Nanobody mutants against a Moraxella surface-adhesin E family protein

Target, a Moraxella surface-adhesin E family protein or possibly one domain of it: MNKESSTMPLMRSLILCASLLFAQHALAEDWAYFSNSTDNTNFYYDLDSLELDELGDYALHVAAIYDEWQYLDDGVTSYNSSIEHWKLDCSNNMVRVDDEFYWSDDEIVGENLGEGDWEVINEETIADDLRQELCGI

Starting nanobody (VHH): EVQLVESGGGLVQAGGSLGLSCSASGLSISSYIMGWYRQAPGKQREFVARISILGKTDYADTVKGRFTISRDNAKNTVYLQMNSLKPEDTAVYYCSSTDVLGVEYWGQGTLVTVSS

Modelled complex:
């Protein structure tokens, strides 16, 4: 069992996060927990939008639920959840983050649109946990 | 049921102006990236303009400086103001919406004809 005190509050938080922090259409999505960070941030991916392209790369949406407030680059705007569009190259052990959206509770407060850069997946990172989950070994 | 309904299309002389509207029902556009695309006869549908959830705009190179996209979330409507129209702008114009998870909705289109 994870080190959070209970799975019921975490699972309820995911459902509430989807209904409170994201657009209403996101309420129908199935989110799968796959990782956490030492600062009590929990990470989920969207099972319903998961795609495998012709090159064998995954495309998916990753949600982060932060226990502590985070700040955008302006240093003033705070957020406590995000959804990012990830690309995962299993063959070359690379990850790319494209569109990013940030919420303060149920209000979108930030966005960064466009194609990101490919980066190597290092061991014991959030991306490594996703790679182990999706790439099959 | 989500519906996007375009209006404002018609016949206009080259050099003229035309404003398009897209009224949404079944969704609140405040949570969506809204866009305009067009399809000329015999060609593939092409990007024209996009406005993000927070109001950032992007345009195809062929329309920059002539077209302006805007949104009015209170009226649940997105607009495309088209100025300095050219015969090459003749097309069916489609409104689109895209959520943060990439789900798309499309309108039925409105025809714009630019005569020389």

The site lies mostly on the target's strands and includes Trp31, His61, Ile83, Phe101, Trp103 and Ile108 to Glu111, with His25 in a helix and Glu29 and Leu113 in loops. Numbering is sequential along each chain and follows no antibody scheme. All structures and outcomes here are computed, not measured, and real binding may differ.

At the start, the binder's CDR1 meets target His25 through Tyr32 and target Phe101 through Ile33. CDR2 lies along the target's 108 to 111 stretch, and CDR3 spans His25 and the neighbouring hydrophobic surface. Each mutant is compared with the parent, the best design up to that point.

1. With serine in place of binder Leu101, the mutant is expected to be a much weaker binder. This CDR3 leucine rests against target Ala26, Glu29, Trp31, His61 and Ile83, whereas the mutant has no reliable placement on the target. A small polar side chain probably leaves too much of that surface uncovered.

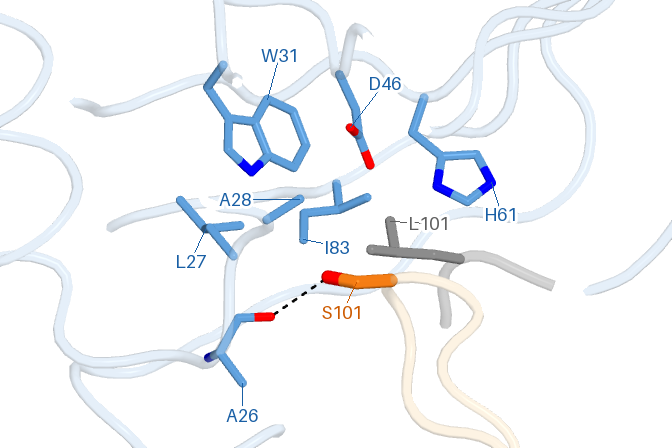
Serine in place of binder Leu101 near target Trp31, His61 and Ile83, with the old side chain gray, the new one orange and target residues blue. Throughout, dashed lines are the polar contacts of just the one model drawn; the text follows the consensus of the predictions, so the two can differ.

2. Arginine in place of binder Ser52, together with glutamine in place of binder Asp99, is expected to give a much weaker binder. In the parent, Ser52 in CDR2 hydrogen-bonds to target Glu111, and Asp99 in CDR3 to target His25. The mutant's position is uncertain, and either mutation could be responsible.

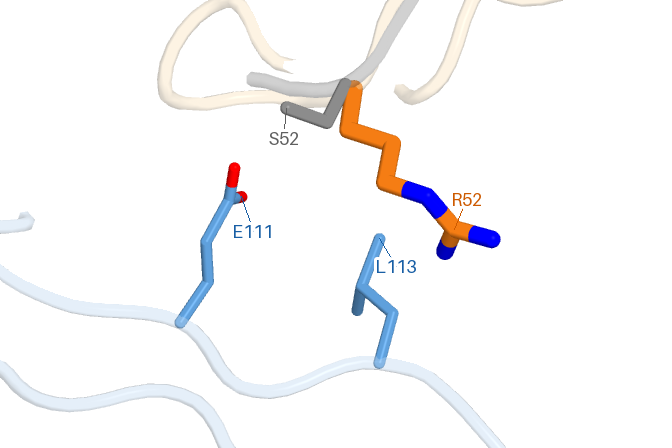
Arginine in place of binder Ser52, laid onto the parent's pose beside target Glu111 and Leu113.

3. Arginine in place of binder Gly102 is expected to make a stronger binder. The CDR3 glycine only grazes target His61, while arginine forms a salt bridge with target Glu29, a natural pairing on this acidic protein. Binder Arg50 also gains a bridge to target Asp99 and joins Ser52 against target Leu113. The added contacts appear to outweigh those lost between binder Ile53 and target Phe101 and between binder Leu101 and target Ile83. This mutant becomes the parent.

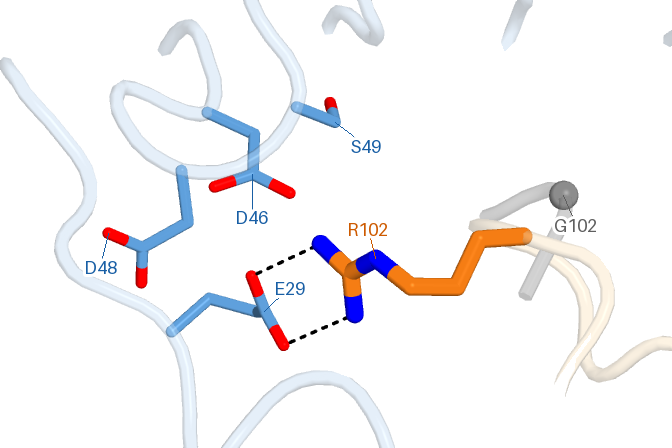
Arginine in place of binder Gly102, with target Glu29, Asp46 and Asp48.

4. A mutant with asparagine in place of binder Ile53 is expected to be a far weaker binder. This CDR2 position keeps its backbone hydrogen bond to target Glu111 but loses its side-chain contact with target Ile108, and binder Leu101 regaining target Ile83 does not compensate. Asparagine is similar in size but polar, which suggests that hydrophobic contact is what matters here.

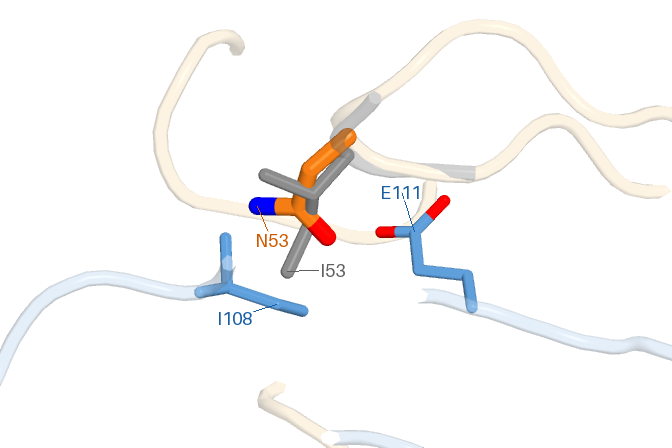
Asparagine in place of binder Ile53, with target Ile108 and Glu111.

5. Histidine in place of binder Asp99 is expected to yield a much weaker binder. The aspartate lies against target His25, and the mutant finds no well-defined binding position. Lost negative charge or the bulk of the ring may be the cause, but the contacts do not settle it.

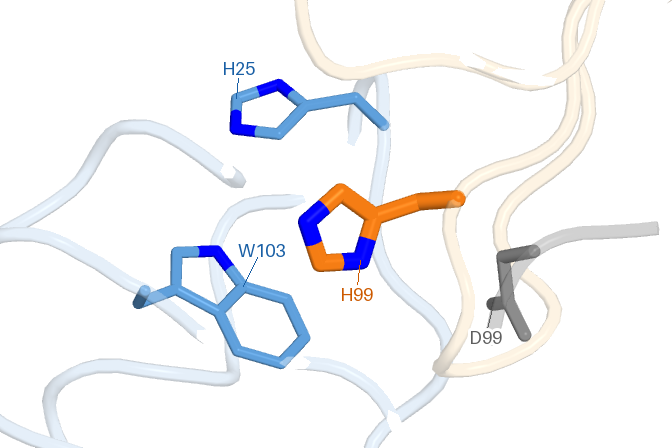
Histidine in place of binder Asp99, with target His25 and Trp103.

6. With lysine in place of binder Ser52, a far weaker binder is expected. Serine hydrogen-bonds to target Glu111 and touches target Leu113, while the lysine mutant cannot be placed with confidence. A positive charge might seem to suit the glutamate, but the position probably lacks room for a long side chain.

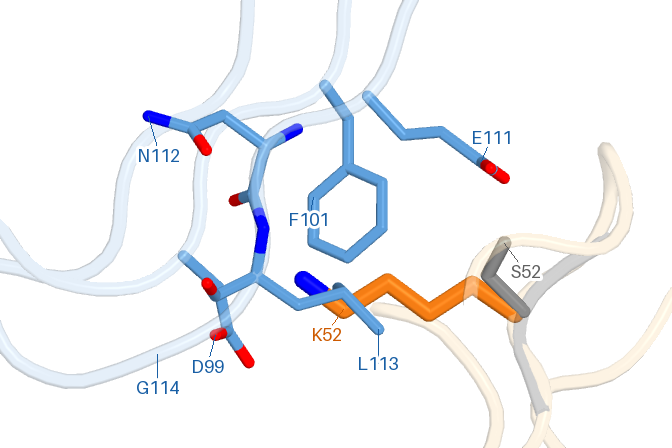
Lysine in place of binder Ser52, laid onto the parent's pose near target Phe101, Glu111 and Leu113.

7. Phenylalanine in place of binder Leu101 is expected to produce a much weaker binder. Leucine touches target Glu29 and His61, but the ring meets Phe22, Trp31 and Ile83. Binder Arg50 loses its bridge to target Asp99, and both it and Ser52 lose target Leu113. The larger side chain seems to find hydrophobic partners at a cost to the rest of the interface.

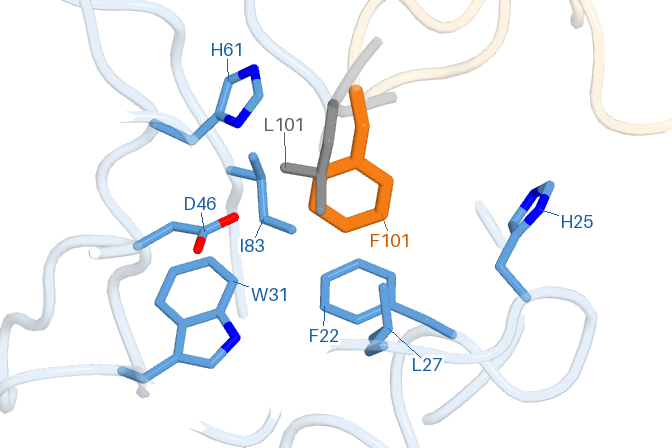
Phenylalanine in place of binder Leu101, with target Phe22, Trp31, His61 and Ile83.

8. Serine in place of binder Gly55, combined with phenylalanine in place of binder Leu101, is expected to be a much weaker binder. The CDR2 glycine brushes target Glu111, and serine makes no lasting contact. The ring lies against target Phe22, His25, Trp31 and Ile83. The nanobody shifts, gaining hydrogen bonds from Val100 and Arg102 to target His85 but again losing Arg50's salt bridge. At target Leu113, binder Ile33 arrives as Ser52 and Lys56 leave. Phenylalanine alone also fares badly, so serine's share is unclear.

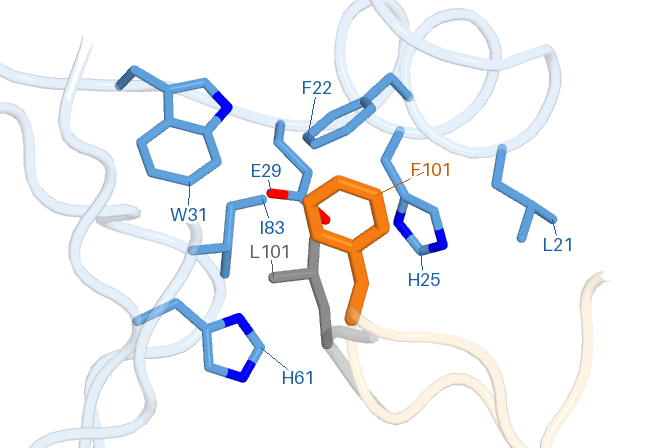
Phenylalanine in place of binder Leu101, with target Phe22, His25, Trp31 and Ile83.

9. The mutant with aspartate in place of binder Ser52 and glycine in place of binder Arg102 is expected to be a far weaker binder. No dependable pose emerges. Glycine removes the side chain that bridges to target Glu29, and aspartate puts a negative charge where serine bonds to target Glu111. Both are plausible costs, and they cannot be separated here.

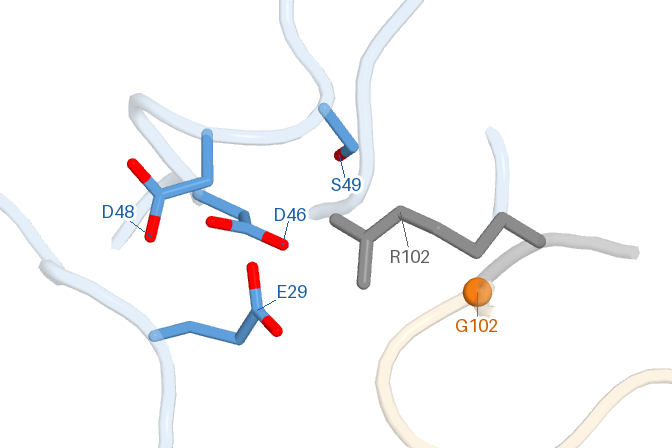
Glycine in place of binder Arg102, laid onto the parent's pose near target Glu29, Asp46 and Asp48.

10. Phenylalanine in place of binder Leu54, with asparagine in place of binder Asp99, is expected to make a much weaker binder. The CDR2 leucine runs along target Ile108 to Glu111, bonding to Glu111 through its backbone, and the aspartate touches target His25. How the mutant sits is unresolved. Every replacement of binder Asp99 so far removes its charge, but the new ring could equally be at fault.

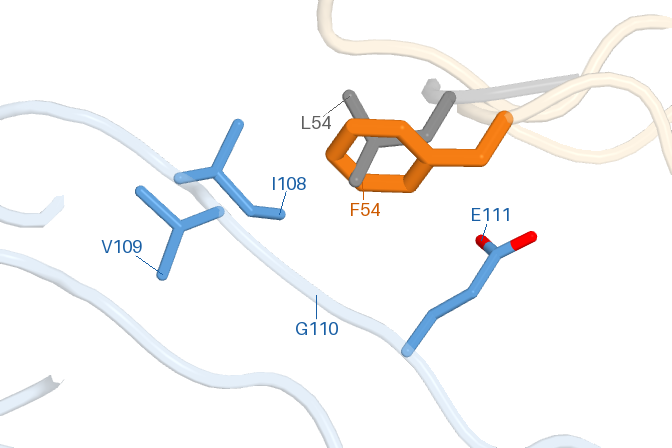
Phenylalanine in place of binder Leu54, with target Ile108 to Glu111.

11. With isoleucine in place of binder Val100, the mutant is expected to be a much weaker binder. Both side chains touch target Ile83, Phe101 and Trp103, and the backbone hydrogen bond to target His61 remains. However, binder Arg102 loses its bridge to target Glu29 while gaining contact with His85, and binder Lys56 loses target Leu113. One extra carbon may be enough to unsettle a close CDR3 fit.

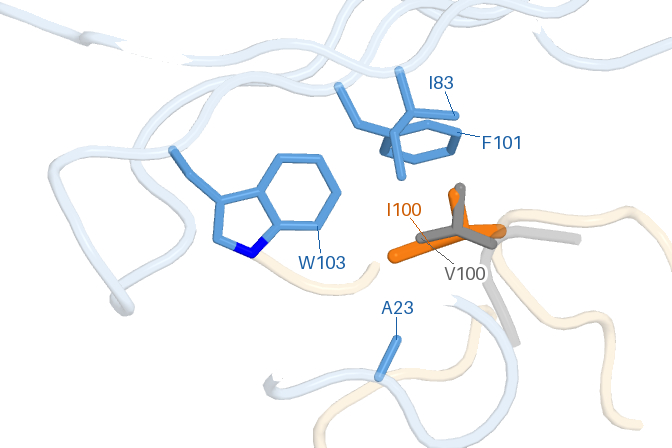
Isoleucine in place of binder Val100, with target Ile83, Phe101 and Trp103.

12. Serine in place of binder Leu101, now in the Arg102 parent, is again expected to give a far weaker binder. Here leucine contacts target Glu29 and His61, and without it the nanobody has no clear placement. The neighbouring arginine apparently cannot make up for its loss.

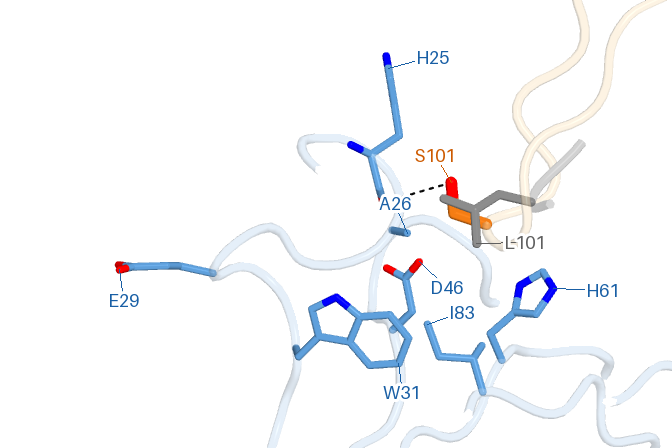
Serine in place of binder Leu101, with target Glu29, Trp31, His61 and Ile83.

13. Serine in place of binder Tyr32, with threonine in place of binder Ser52, is expected to be a stronger binder. In this parent the CDR1 tyrosine only skims target His25, and serine has no steady partner. Threonine keeps the hydrogen bond to target Glu111 and the contact with Leu113, adding only a methyl group. The pose shifts: binder Ile53 regains target Phe101, binder Leu101 regains target Ile83, and binder Ile33 moves from Phe101 to Leu113. Binder Arg50 loses target Asp99 and Leu113. Better hydrophobic seating may explain the gain, though neither mutation can be credited alone. Both pass into the new parent.

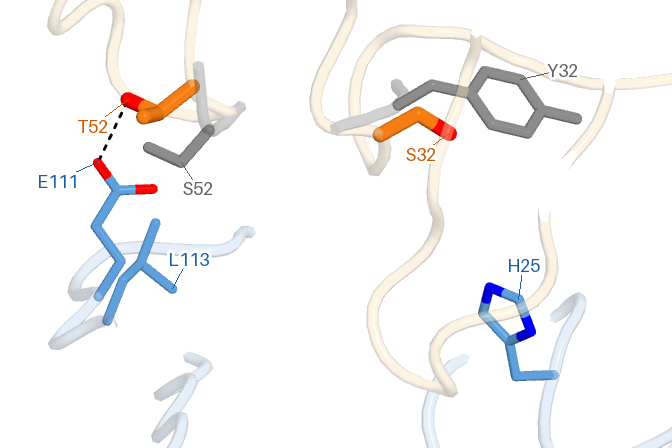
Threonine in place of binder Ser52 and serine in place of binder Tyr32, with target His25, Glu111 and Leu113.

14. Tyrosine in place of binder Ser31, with aspartate in place of binder Leu101, is expected to yield a much weaker binder. The CDR1 serine has only a marginal contact with target Ile108, while leucine nestles among target Glu29, Trp31, His61 and Ile83. The mutant has no trustworthy pose. A negative charge in this partly hydrophobic, partly acidic spot is the likelier cause, although tyrosine is untested alone.

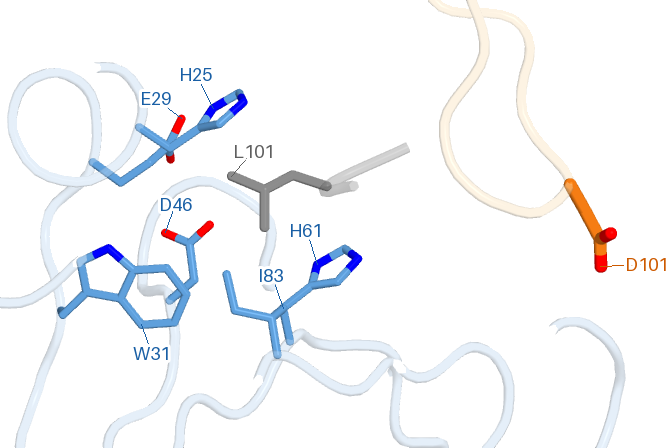
Aspartate in place of binder Leu101, laid onto the parent's pose near target Glu29, Trp31, His61 and Ile83.

15. With alanine in place of binder Ser31 and proline in place of binder Leu101, a far weaker binder is expected. The same parent contacts are at stake, and again the placement is uncertain. Proline lacks leucine's reach and constrains the backbone, so it probably matters more than the modest alanine mutation, though the two are not separated.

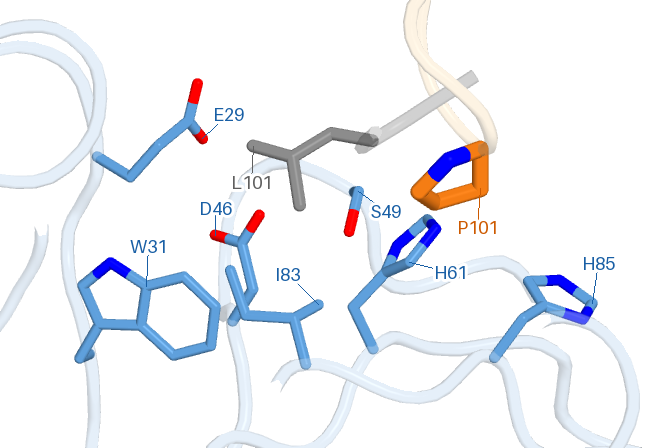
Proline in place of binder Leu101, laid onto the parent's pose near target Trp31, His61 and Ile83.

16. Glutamate in place of binder Leu54 is expected to make a much weaker binder. Leucine lies against target Gly110 and Glu111 and makes a backbone hydrogen bond to the latter, while the mutant settles into no convincing position. Glutamate probably covers the strand poorly and repels Glu111.

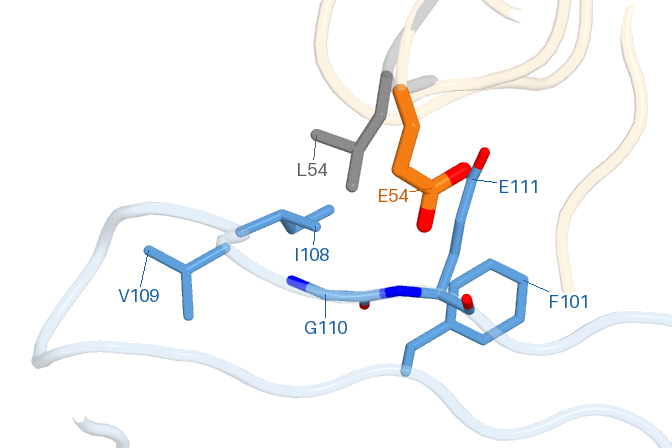
Glutamate in place of binder Leu54, laid onto the parent's pose beside target Ile108 to Glu111.

The best design overall is mutant 13, which carries Ser32, Thr52 and Arg102: EVQLVESGGGLVQAGGSLGLSCSASGLSISSSIMGWYRQAPGKQREFVARITILGKTDYADTVKGRFTISRDNAKNTVYLQMNSLKPEDTAVYYCSSTDVLRVEYWGQGTLVTVSS

It is expected to be a stronger binder than the starting nanobody, and its interface is predicted with moderate confidence. Its Arg102 now rests against target His61 and His85 and forms its salt bridge with target Asp99 instead of Glu29.

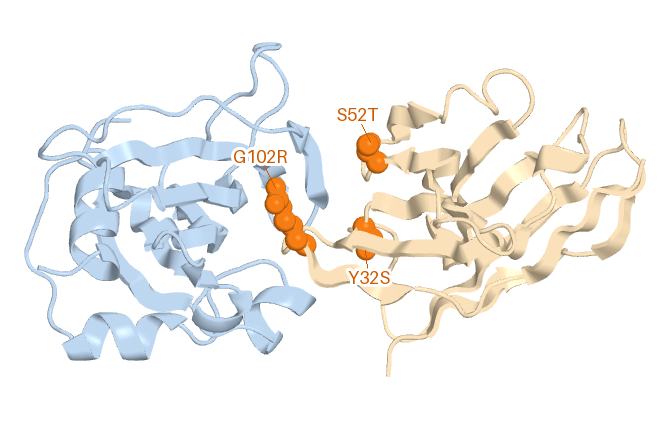
The final complex, with the target pale blue, the binder pale orange and side chains that differ from the start as orange spheres.

For this target, the predictions favor closely fitted aliphatic side chains in CDR2 and CDR3. In CDR3, that means valine at 100 against target Phe101 and Trp103, and leucine at 101 against target Trp31, His61 and Ile83, with arginine at 102 reaching a target carboxylate. In CDR2, they favor isoleucine at 53 against target Phe101 and Ile108, leucine at 54 along the strand, and a small hydroxyl side chain at 52 bonding to target Glu111. Binder Tyr32 appears dispensable, at least alongside Thr52, while binder Asp99 is best kept, although its role is unexplained. The predictions argue against charge at binder positions 52 and 54, polar side chains at 53 and 101, and extra bulk at 100 or 101, even when it is hydrophobic.